# Side-chain edits at the interface of a minibinder with a DUF6878 domain-containing protein

The starting design was a 63-residue minibinder of three helices, modelled against the strands and neighbouring helical surface of a DUF6878 domain-containing protein from Sphaerotilaceae.

Target sequence: MTPEKTNNSADATEPARYVIDEASVLGRNRRILLATLVQAGAVTATATYVGCGDSGGVEDVSVEMPAEAPFNMAALVTMFAERGVFENGEWQTTIVEQQLSIEQALRDFADEVIDVVHGGWENGDGGSGSVIFDCQAGTVRIEHTAYFTDSDYEETTF

Starting binder sequence: SQAELDALVAAPLSQKEFDRRGYELIAEFRRRGVNIPDAEKAMRLFRGRRREVQREQEERAAQ

A model of the two together, with the target as the first chain:
Amino acid sequence: MTPEKTNNSADATEPARYVIDEASVLGRNRRILLATLVQAGAVTATATYVGCGDSGGVEDVSVEMPAEAPFNMAALVTMFAERGVFENGEWQTTIVEQQLSIEQALRDFADEVIDVVHGGWENGDGGSGSVIFDCQAGTVRIEHTAYFTDSDYEETTF
Amino acid sequence: SQAELDALVAAPLSQKEFDRRGYELIAEFRRRGVNIPDAEKAMRLFRGRRREVQREQEERAAQ
């Protein structure tokens, strides 16, 4: 019997390797978005992203509903944001509330979690992937492809 | 200062240029004695604020 390889970064090890602080802004927003999607009857929500060089981010956000049920992407949700501010010349952080459409909230959350988990992913070679809200499992996962540059030197003389 | 941060996040920069200038700004703040213990977190806050500002600019343009 061949032992199963456990070092595949695309599978179960990525969710187990990164634990979101549930008290953090990201953790609070995760709970809010999952609860909102579940309450609306959504099956999944997916934010796709791509980037390389000096550009990138979430390209598309979609919500899968059962059958032909509509989903209101414009409905408002209260999200949290952490901000760095200067007070009396000192750098401090504060938490603010924002009213966002569900579409914008999903997009903003996906941008933030990608930044936290794959910091700097869009610089240099970049990457692509999806942030997936699984409403039945009550989970959020990232399926990420990191790009890299491989170089071959070639010279042609005429 | 807050004015320098506000100018950075509103600037029409590529992501690569924004990151570069953001880290330069953090280093400058630290040289001035500002206590910024976690540069990576500060940079994430800059990127988050930039996304907010861009969203607000798009909303105003749509009105």

Binder residues Gln2, Leu5, Phe29, Val34, Ile36 and Phe46 gathered around the aromatic side chains of Phe86 and Trp91 on the target's strands. The binder's second helix also reached target Asp54, Ser55, Gly56 and Glu122. Its third helix formed salt bridges with Glu82 and Arg83 on a target strand and with Asp108 and Asp115 on a target helix.

Each round applied an edit to the best design so far, termed the incumbent. Nothing was measured in a laboratory: the structures were computed, and each effect was judged from the predicted interface.

## Round 1: Phe29Leu

Binding was modelled for Phe29Leu, which neither helped nor hurt. Phe29, in the binder's second helix, rested against target Phe86, and leucine kept that contact, although binder Val34 lost its own contact with the ring. An aliphatic side chain apparently served about as well as an aromatic one here. The starting design remained the incumbent.

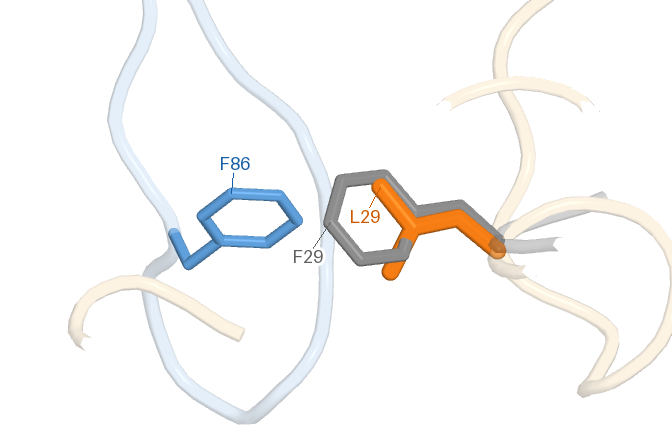
Phe29Leu is shown beside target Phe86, with the old side chain in gray, the new one in orange and the target residue in blue. Throughout, dashed lines are the polar contacts of just the one model drawn; the text follows the consensus of the predictions, so the two can differ.

## Round 2: Ser1Ile

For Ser1Ile, the call was weaker predicted binding. Serine at the binder's amino terminus only grazed target Phe86, whereas isoleucine lay against it. However, binder Gln2 and Phe29 lost their packing with that ring, and binder Arg55 lost contact with target Leu100. The added bulk may have displaced more useful neighbours, and the edit was discarded.

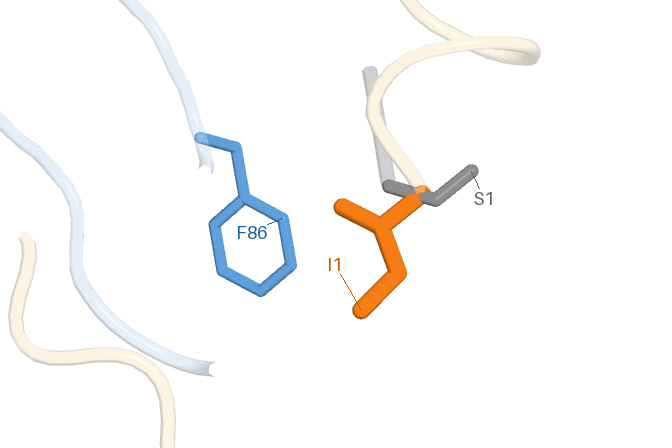
Ser1Ile is shown with target Phe86.

## Round 3: Lys16Arg

Given Lys16Arg, the binder was expected to bind the target about as well as before. Lys16, in the second helix, lay against Asp54 in a target loop. Arginine preserved this contact and added a salt bridge, while the bridge between binder Arg51 and target Asp108 disappeared. The new charge pair brought no evident net benefit, and lysine was retained.

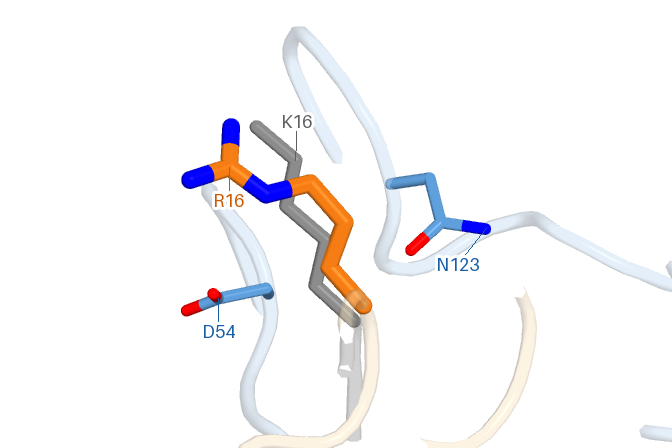
Lys16Arg is shown with target Asp54 and Asn123.

## Round 4: Arg49Glu

Applied to the incumbent, Arg49Glu was predicted to be detrimental to binding. Arg49, in the binder's third helix, stood near the similarly charged target Arg83, so an acid could in principle have turned repulsion into attraction. Yet the glutamate formed no salt bridge and merely brushed target Gly84, while binder Arg51 again lost its bridge to target Asp108. These contacts did not clearly explain the decline, and the edit was dropped.

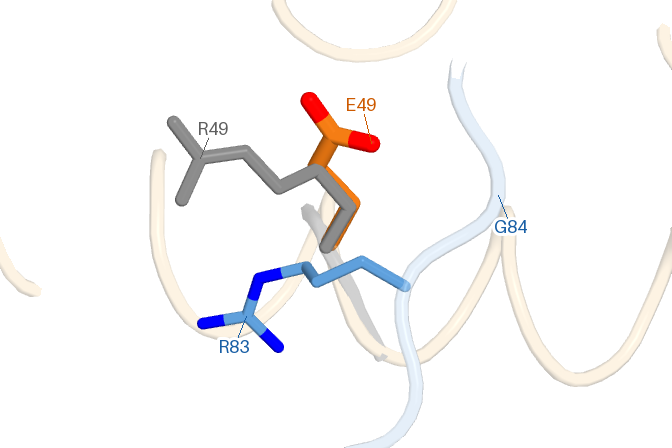
Arg49Glu is shown with target Arg83 and Gly84.

## Round 5: Asn35Gln

Binding was evaluated for Asn35Gln, which left the prediction about the same. Asn35 lay in the loop between the binder's second and third helices, in only marginal contact with target Trp91. Lengthening the amide side chain by a methylene group gained no closer interaction, and the incumbent stood.

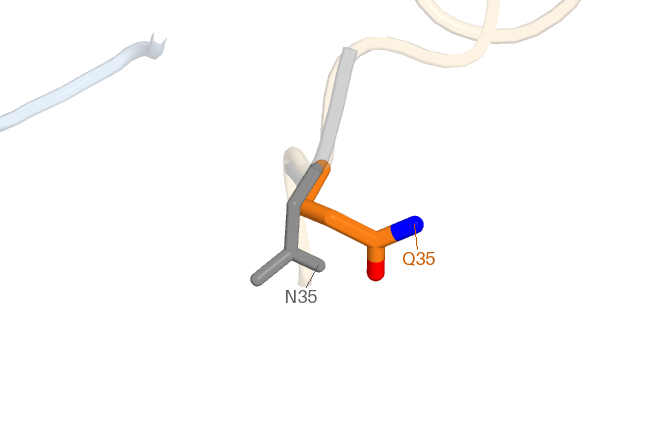
Asn35Gln is shown, with no target residue close enough to be drawn.

## Round 6: Arg44Glu

The verdict on Arg44Glu was poorer predicted binding. Arg44, in the binder's third helix, lay along Asp115 and Val116 of the target helix. Glutamate gave up those contacts and sat near target Glu112, and the bridge from binder Arg51 to target Asp108 was also lost. A negative charge probably suited this acidic surface poorly, and arginine was kept.

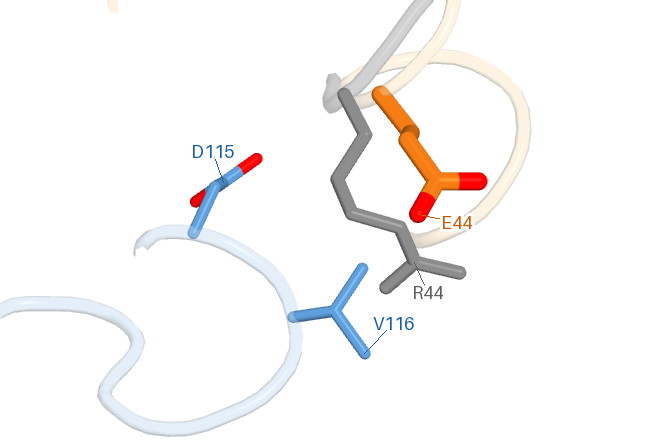
Arg44Glu is shown with target Asp115 and Val116.

## Round 7: Asn35Asp

With Asn35Asp, the binder was predicted to bind no differently. Aspartate, like asparagine, remained at the fringe of target Trp91, while binder Arg47 lost its packing against target Asp115. Together with the glutamine variant, this suggested that the side chain at this loop position contributed little to the interface. The edit was not carried forward.

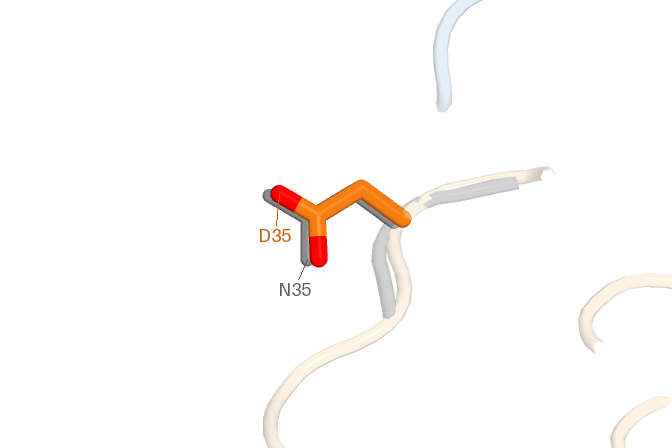
Asn35Asp is shown, with no target residue near enough to appear.

## Round 8: Glu52Arg

In this binder, Glu52Arg was predicted to be neutral for binding. Glu52, in the third helix, formed a salt bridge with target Arg83 and a hydrogen bond with target Gln98. Arginine surrendered both and lay against Arg83 despite their shared charge.

Elsewhere, binder Leu45 gained contact with target Trp91 and binder Arg49 was no longer close to Arg83, while binder Lys16 lost its contact with target Asp54 and binder Arg51 its bridge to target Asp108. These changes may have offset one another. The incumbent was unchanged.

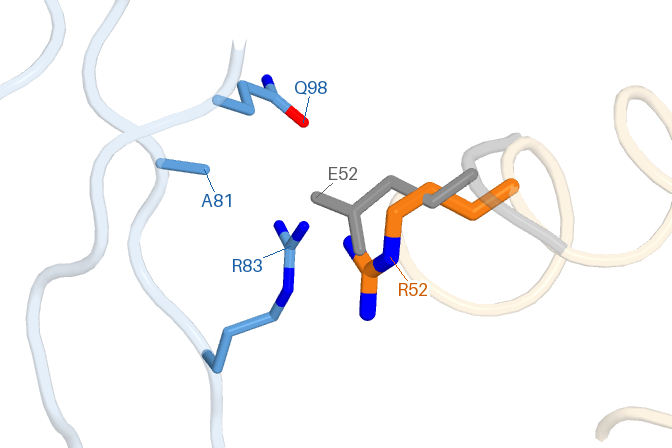
Glu52Arg is shown with target Ala81, Arg83 and Gln98.

## Round 9: Gln2Glu

Binding was computed for Gln2Glu, and the edit hurt it. Gln2, in the binder's first helix, lay against target Phe86 and hydrogen-bonded to its backbone. Glutamate, similar in shape but lacking the amide donor, kept the packing and lost the bond, which plausibly accounted for the decline.

Binder Val34 also lost contact with Phe86, and binder Arg51 its bridge to target Asp108. Binder Arg49 left target Arg83 and gained a hydrogen bond to the backbone of target Gly84, evidently without compensating. Glutamine was retained.

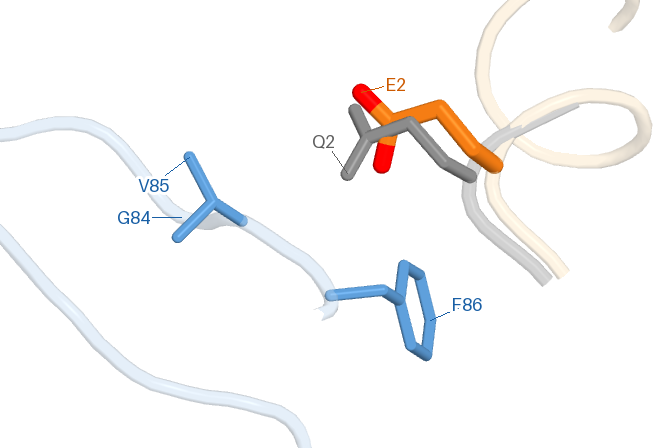
Gln2Glu is shown with target Gly84, Val85 and Phe86.

## Round 10: Ser1Gly

For Ser1Gly, the call was stronger predicted binding. Glycine at the terminus was as peripheral to target Phe86 as serine had been, while binder Arg47 lost its packing with target Asp115 and binder Arg51 its bridge to target Asp108. The contacts therefore did not explain the gain. One possibility, consistent with the isoleucine result, was that less bulk here let neighbouring residues settle around Phe86. The Ser1Gly design became the incumbent.

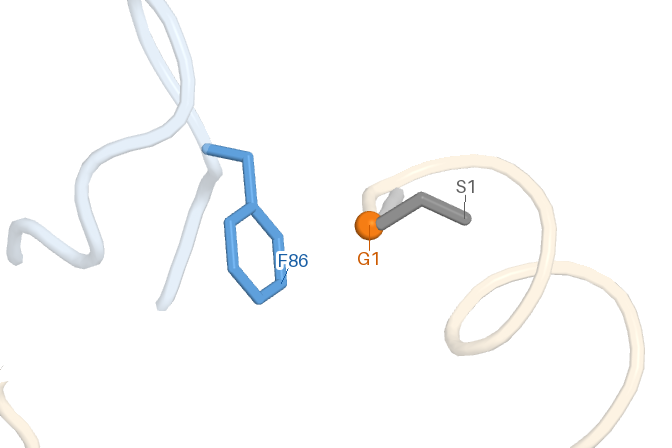
Ser1Gly is shown with target Phe86.

## Round 11: Leu45Asn

Given Leu45Asn, the new incumbent was expected to bind the target less well. Leu45, in the binder's third helix, rested against target Glu82. Asparagine instead touched target Trp91 and hydrogen-bonded to the backbone of target Gly84. That bond may not have repaid the loss of leucine's nonpolar surface and the cost of removing water from an amide. The edit was rejected.

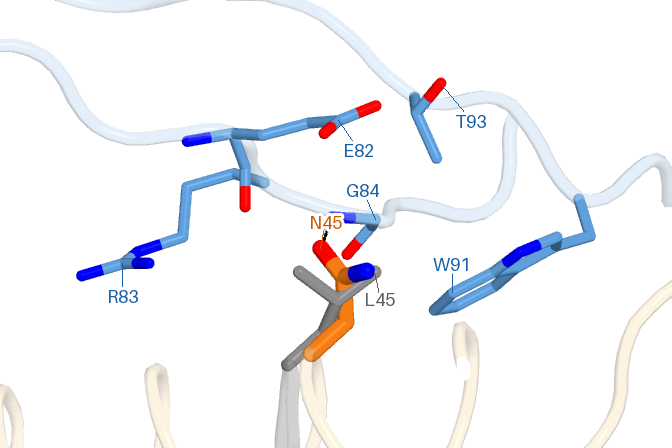
Leu45Asn is shown with target Glu82, Arg83, Gly84, Trp91 and Thr93.

## Round 12: Lys16Leu

Applied to the incumbent, Lys16Leu was predicted to have little effect on binding. Leucine maintained the second helix's contact with target Asp54, and binder Arg47 and Arg51 recovered the interactions lost in round 10. Since lysine, arginine and leucine fared alike, a positive charge seemed unnecessary here despite the nearby acid. Lysine stayed in place.

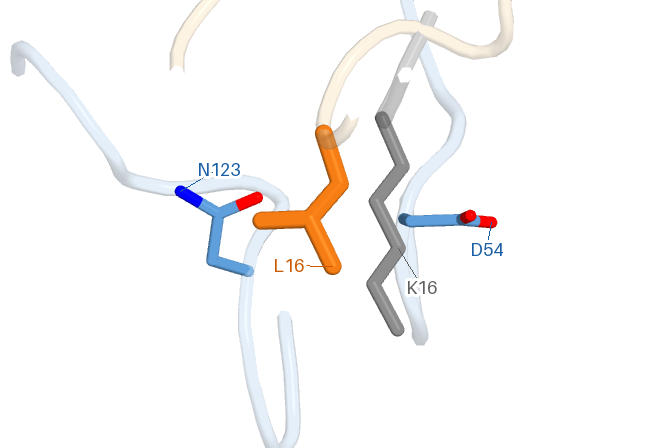
Lys16Leu is shown with target Asp54 and Asn123.

## Round 13: Phe29Ala

Binding was modelled for Phe29Ala, and the edit helped it. Alanine still touched target Phe86 from the second helix, while binder Leu5 and Leu25 now reached the ring and binder Gln2 gained contact with target Val85. Removing the bulky side chain probably let Phe86 nestle between the binder's first and second helices. Leucine, neutral in round 1, may have been too large to allow this, although it was tested before Ser1Gly. The Ser1Gly/Phe29Ala design became the incumbent.

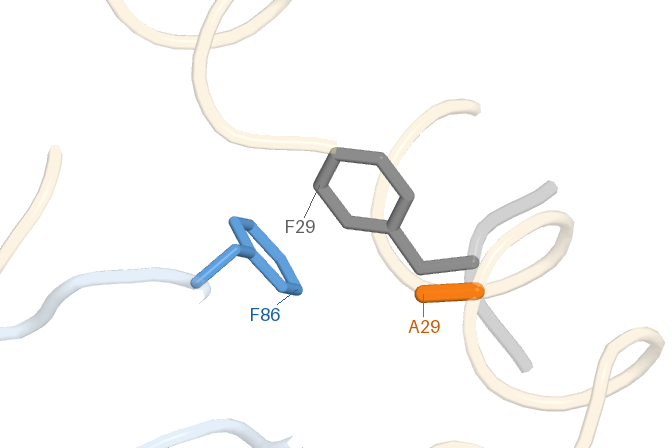
Phe29Ala is shown with target Phe86.

## Round 14: Ile36Val

The verdict on Ile36Val was no appreciable difference in predicted binding. In the incumbent, binder Ile36 reached from its loop to both Phe86 and Trp91 of the target. The shorter valine kept only the Trp91 contact. Its contact with Phe86 was perhaps dispensable because other binder residues surrounded that ring. The edit was not adopted.

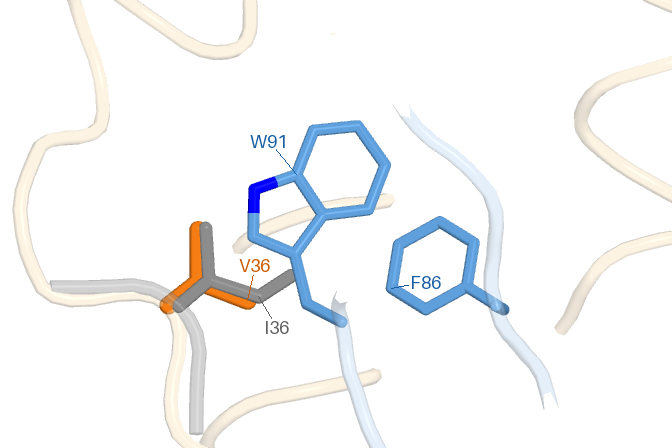
Ile36Val is shown with target Phe86 and Trp91.

## Round 15: Leu5Ile

With Leu5Ile, the binder was predicted to bind more weakly. Both isomers contacted target Phe86 from the first helix, but with isoleucine, binder Gln2 lost its packing against the ring and binder Lys16 lost a backbone-to-backbone hydrogen bond with target Asp54. Isoleucine branches closer to the main chain, which may have altered how the binder was seated. Leucine was kept.

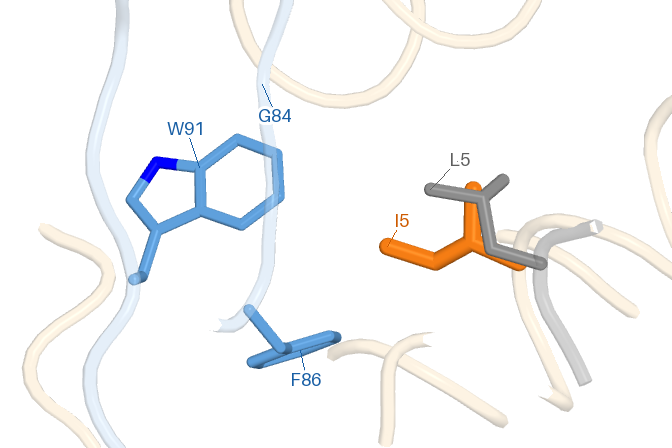
Leu5Ile is shown with target Gly84, Phe86 and Trp91.

## Round 16: Glu52Asp

In the incumbent, Glu52Asp was predicted to be neutral for binding. The shorter acid preserved the third helix's salt bridge with target Arg83 and hydrogen bond with target Gln98, consistent with the similar outcome. Binder Leu45 and Phe46 gained contacts with target Thr93 and Phe86, respectively, and binder Arg49 was no longer near Arg83, all without evident benefit. Glutamate was retained.

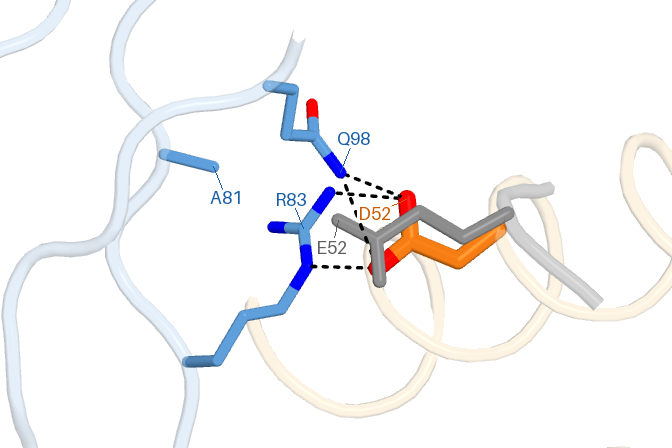
Glu52Asp is shown with target Ala81, Arg83 and Gln98.

## Round 17: Gln2Phe

Binding was evaluated for Gln2Phe, which was predicted to impair it. Binder Gln2 lay against target Val85 and Phe86 and hydrogen-bonded to the Phe86 backbone. Phenylalanine retained only the packing with Phe86, and binder Leu25 lost contact with that residue. As with glutamate, loss of the backbone hydrogen bond was a likely cause, and the edit was discarded.

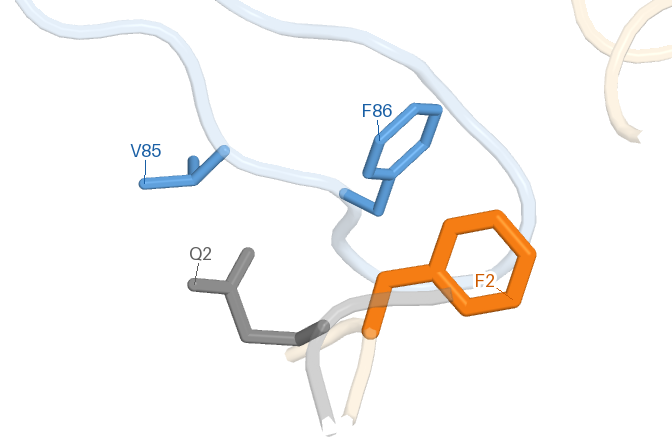
Gln2Phe is shown with target Val85 and Phe86.

## The resulting design and the target's preferences

The best design overall was Ser1Gly/Phe29Ala. Its predicted binding was far better than that of the starting design, and its interface was modelled with confidence.

Final binder sequence: GQAELDALVAAPLSQKEFDRRGYELIAEARRRGVNIPDAEKAMRLFRGRRREVQREQEERAAQ

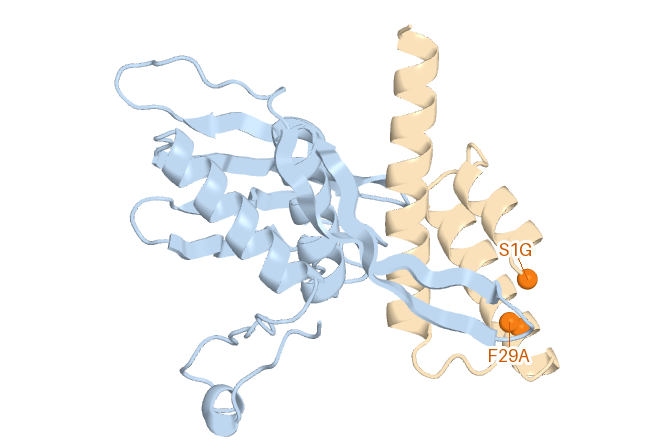
The whole final complex is shown with the target in pale blue, the binder in pale orange and the Ser1Gly/Phe29Ala edits as orange spheres.

The predictions favored a close nonpolar fit around target Phe86 and Trp91, supplied by binder Leu5, Leu25, Ala29, Val34, Ile36, Ala42 and Phe46. Room for Phe86 appeared to matter: glycine did best at binder position 1 and alanine at position 29, whereas isoleucine was unfavorable at positions 1 and 5. Position 2 favored glutamine, whose hydrogen bond to the target backbone neither glutamate nor phenylalanine reproduced.

Along the binder's third helix, the predictions favored arginine over glutamate at positions 44 and 49, and leucine over asparagine at position 45. Binder Lys41, Arg47, Arg51 and Arg55 paired with target acids but were never edited, and the Arg51 bridge came and went without tracking the outcomes. Binder positions 16, 35, 36 and 52 tolerated the replacements tried. Overall, the predictions favored a binder that left space for the target's Phe86, bonded to its backbone and avoided presenting negative charge to the acidic target helix.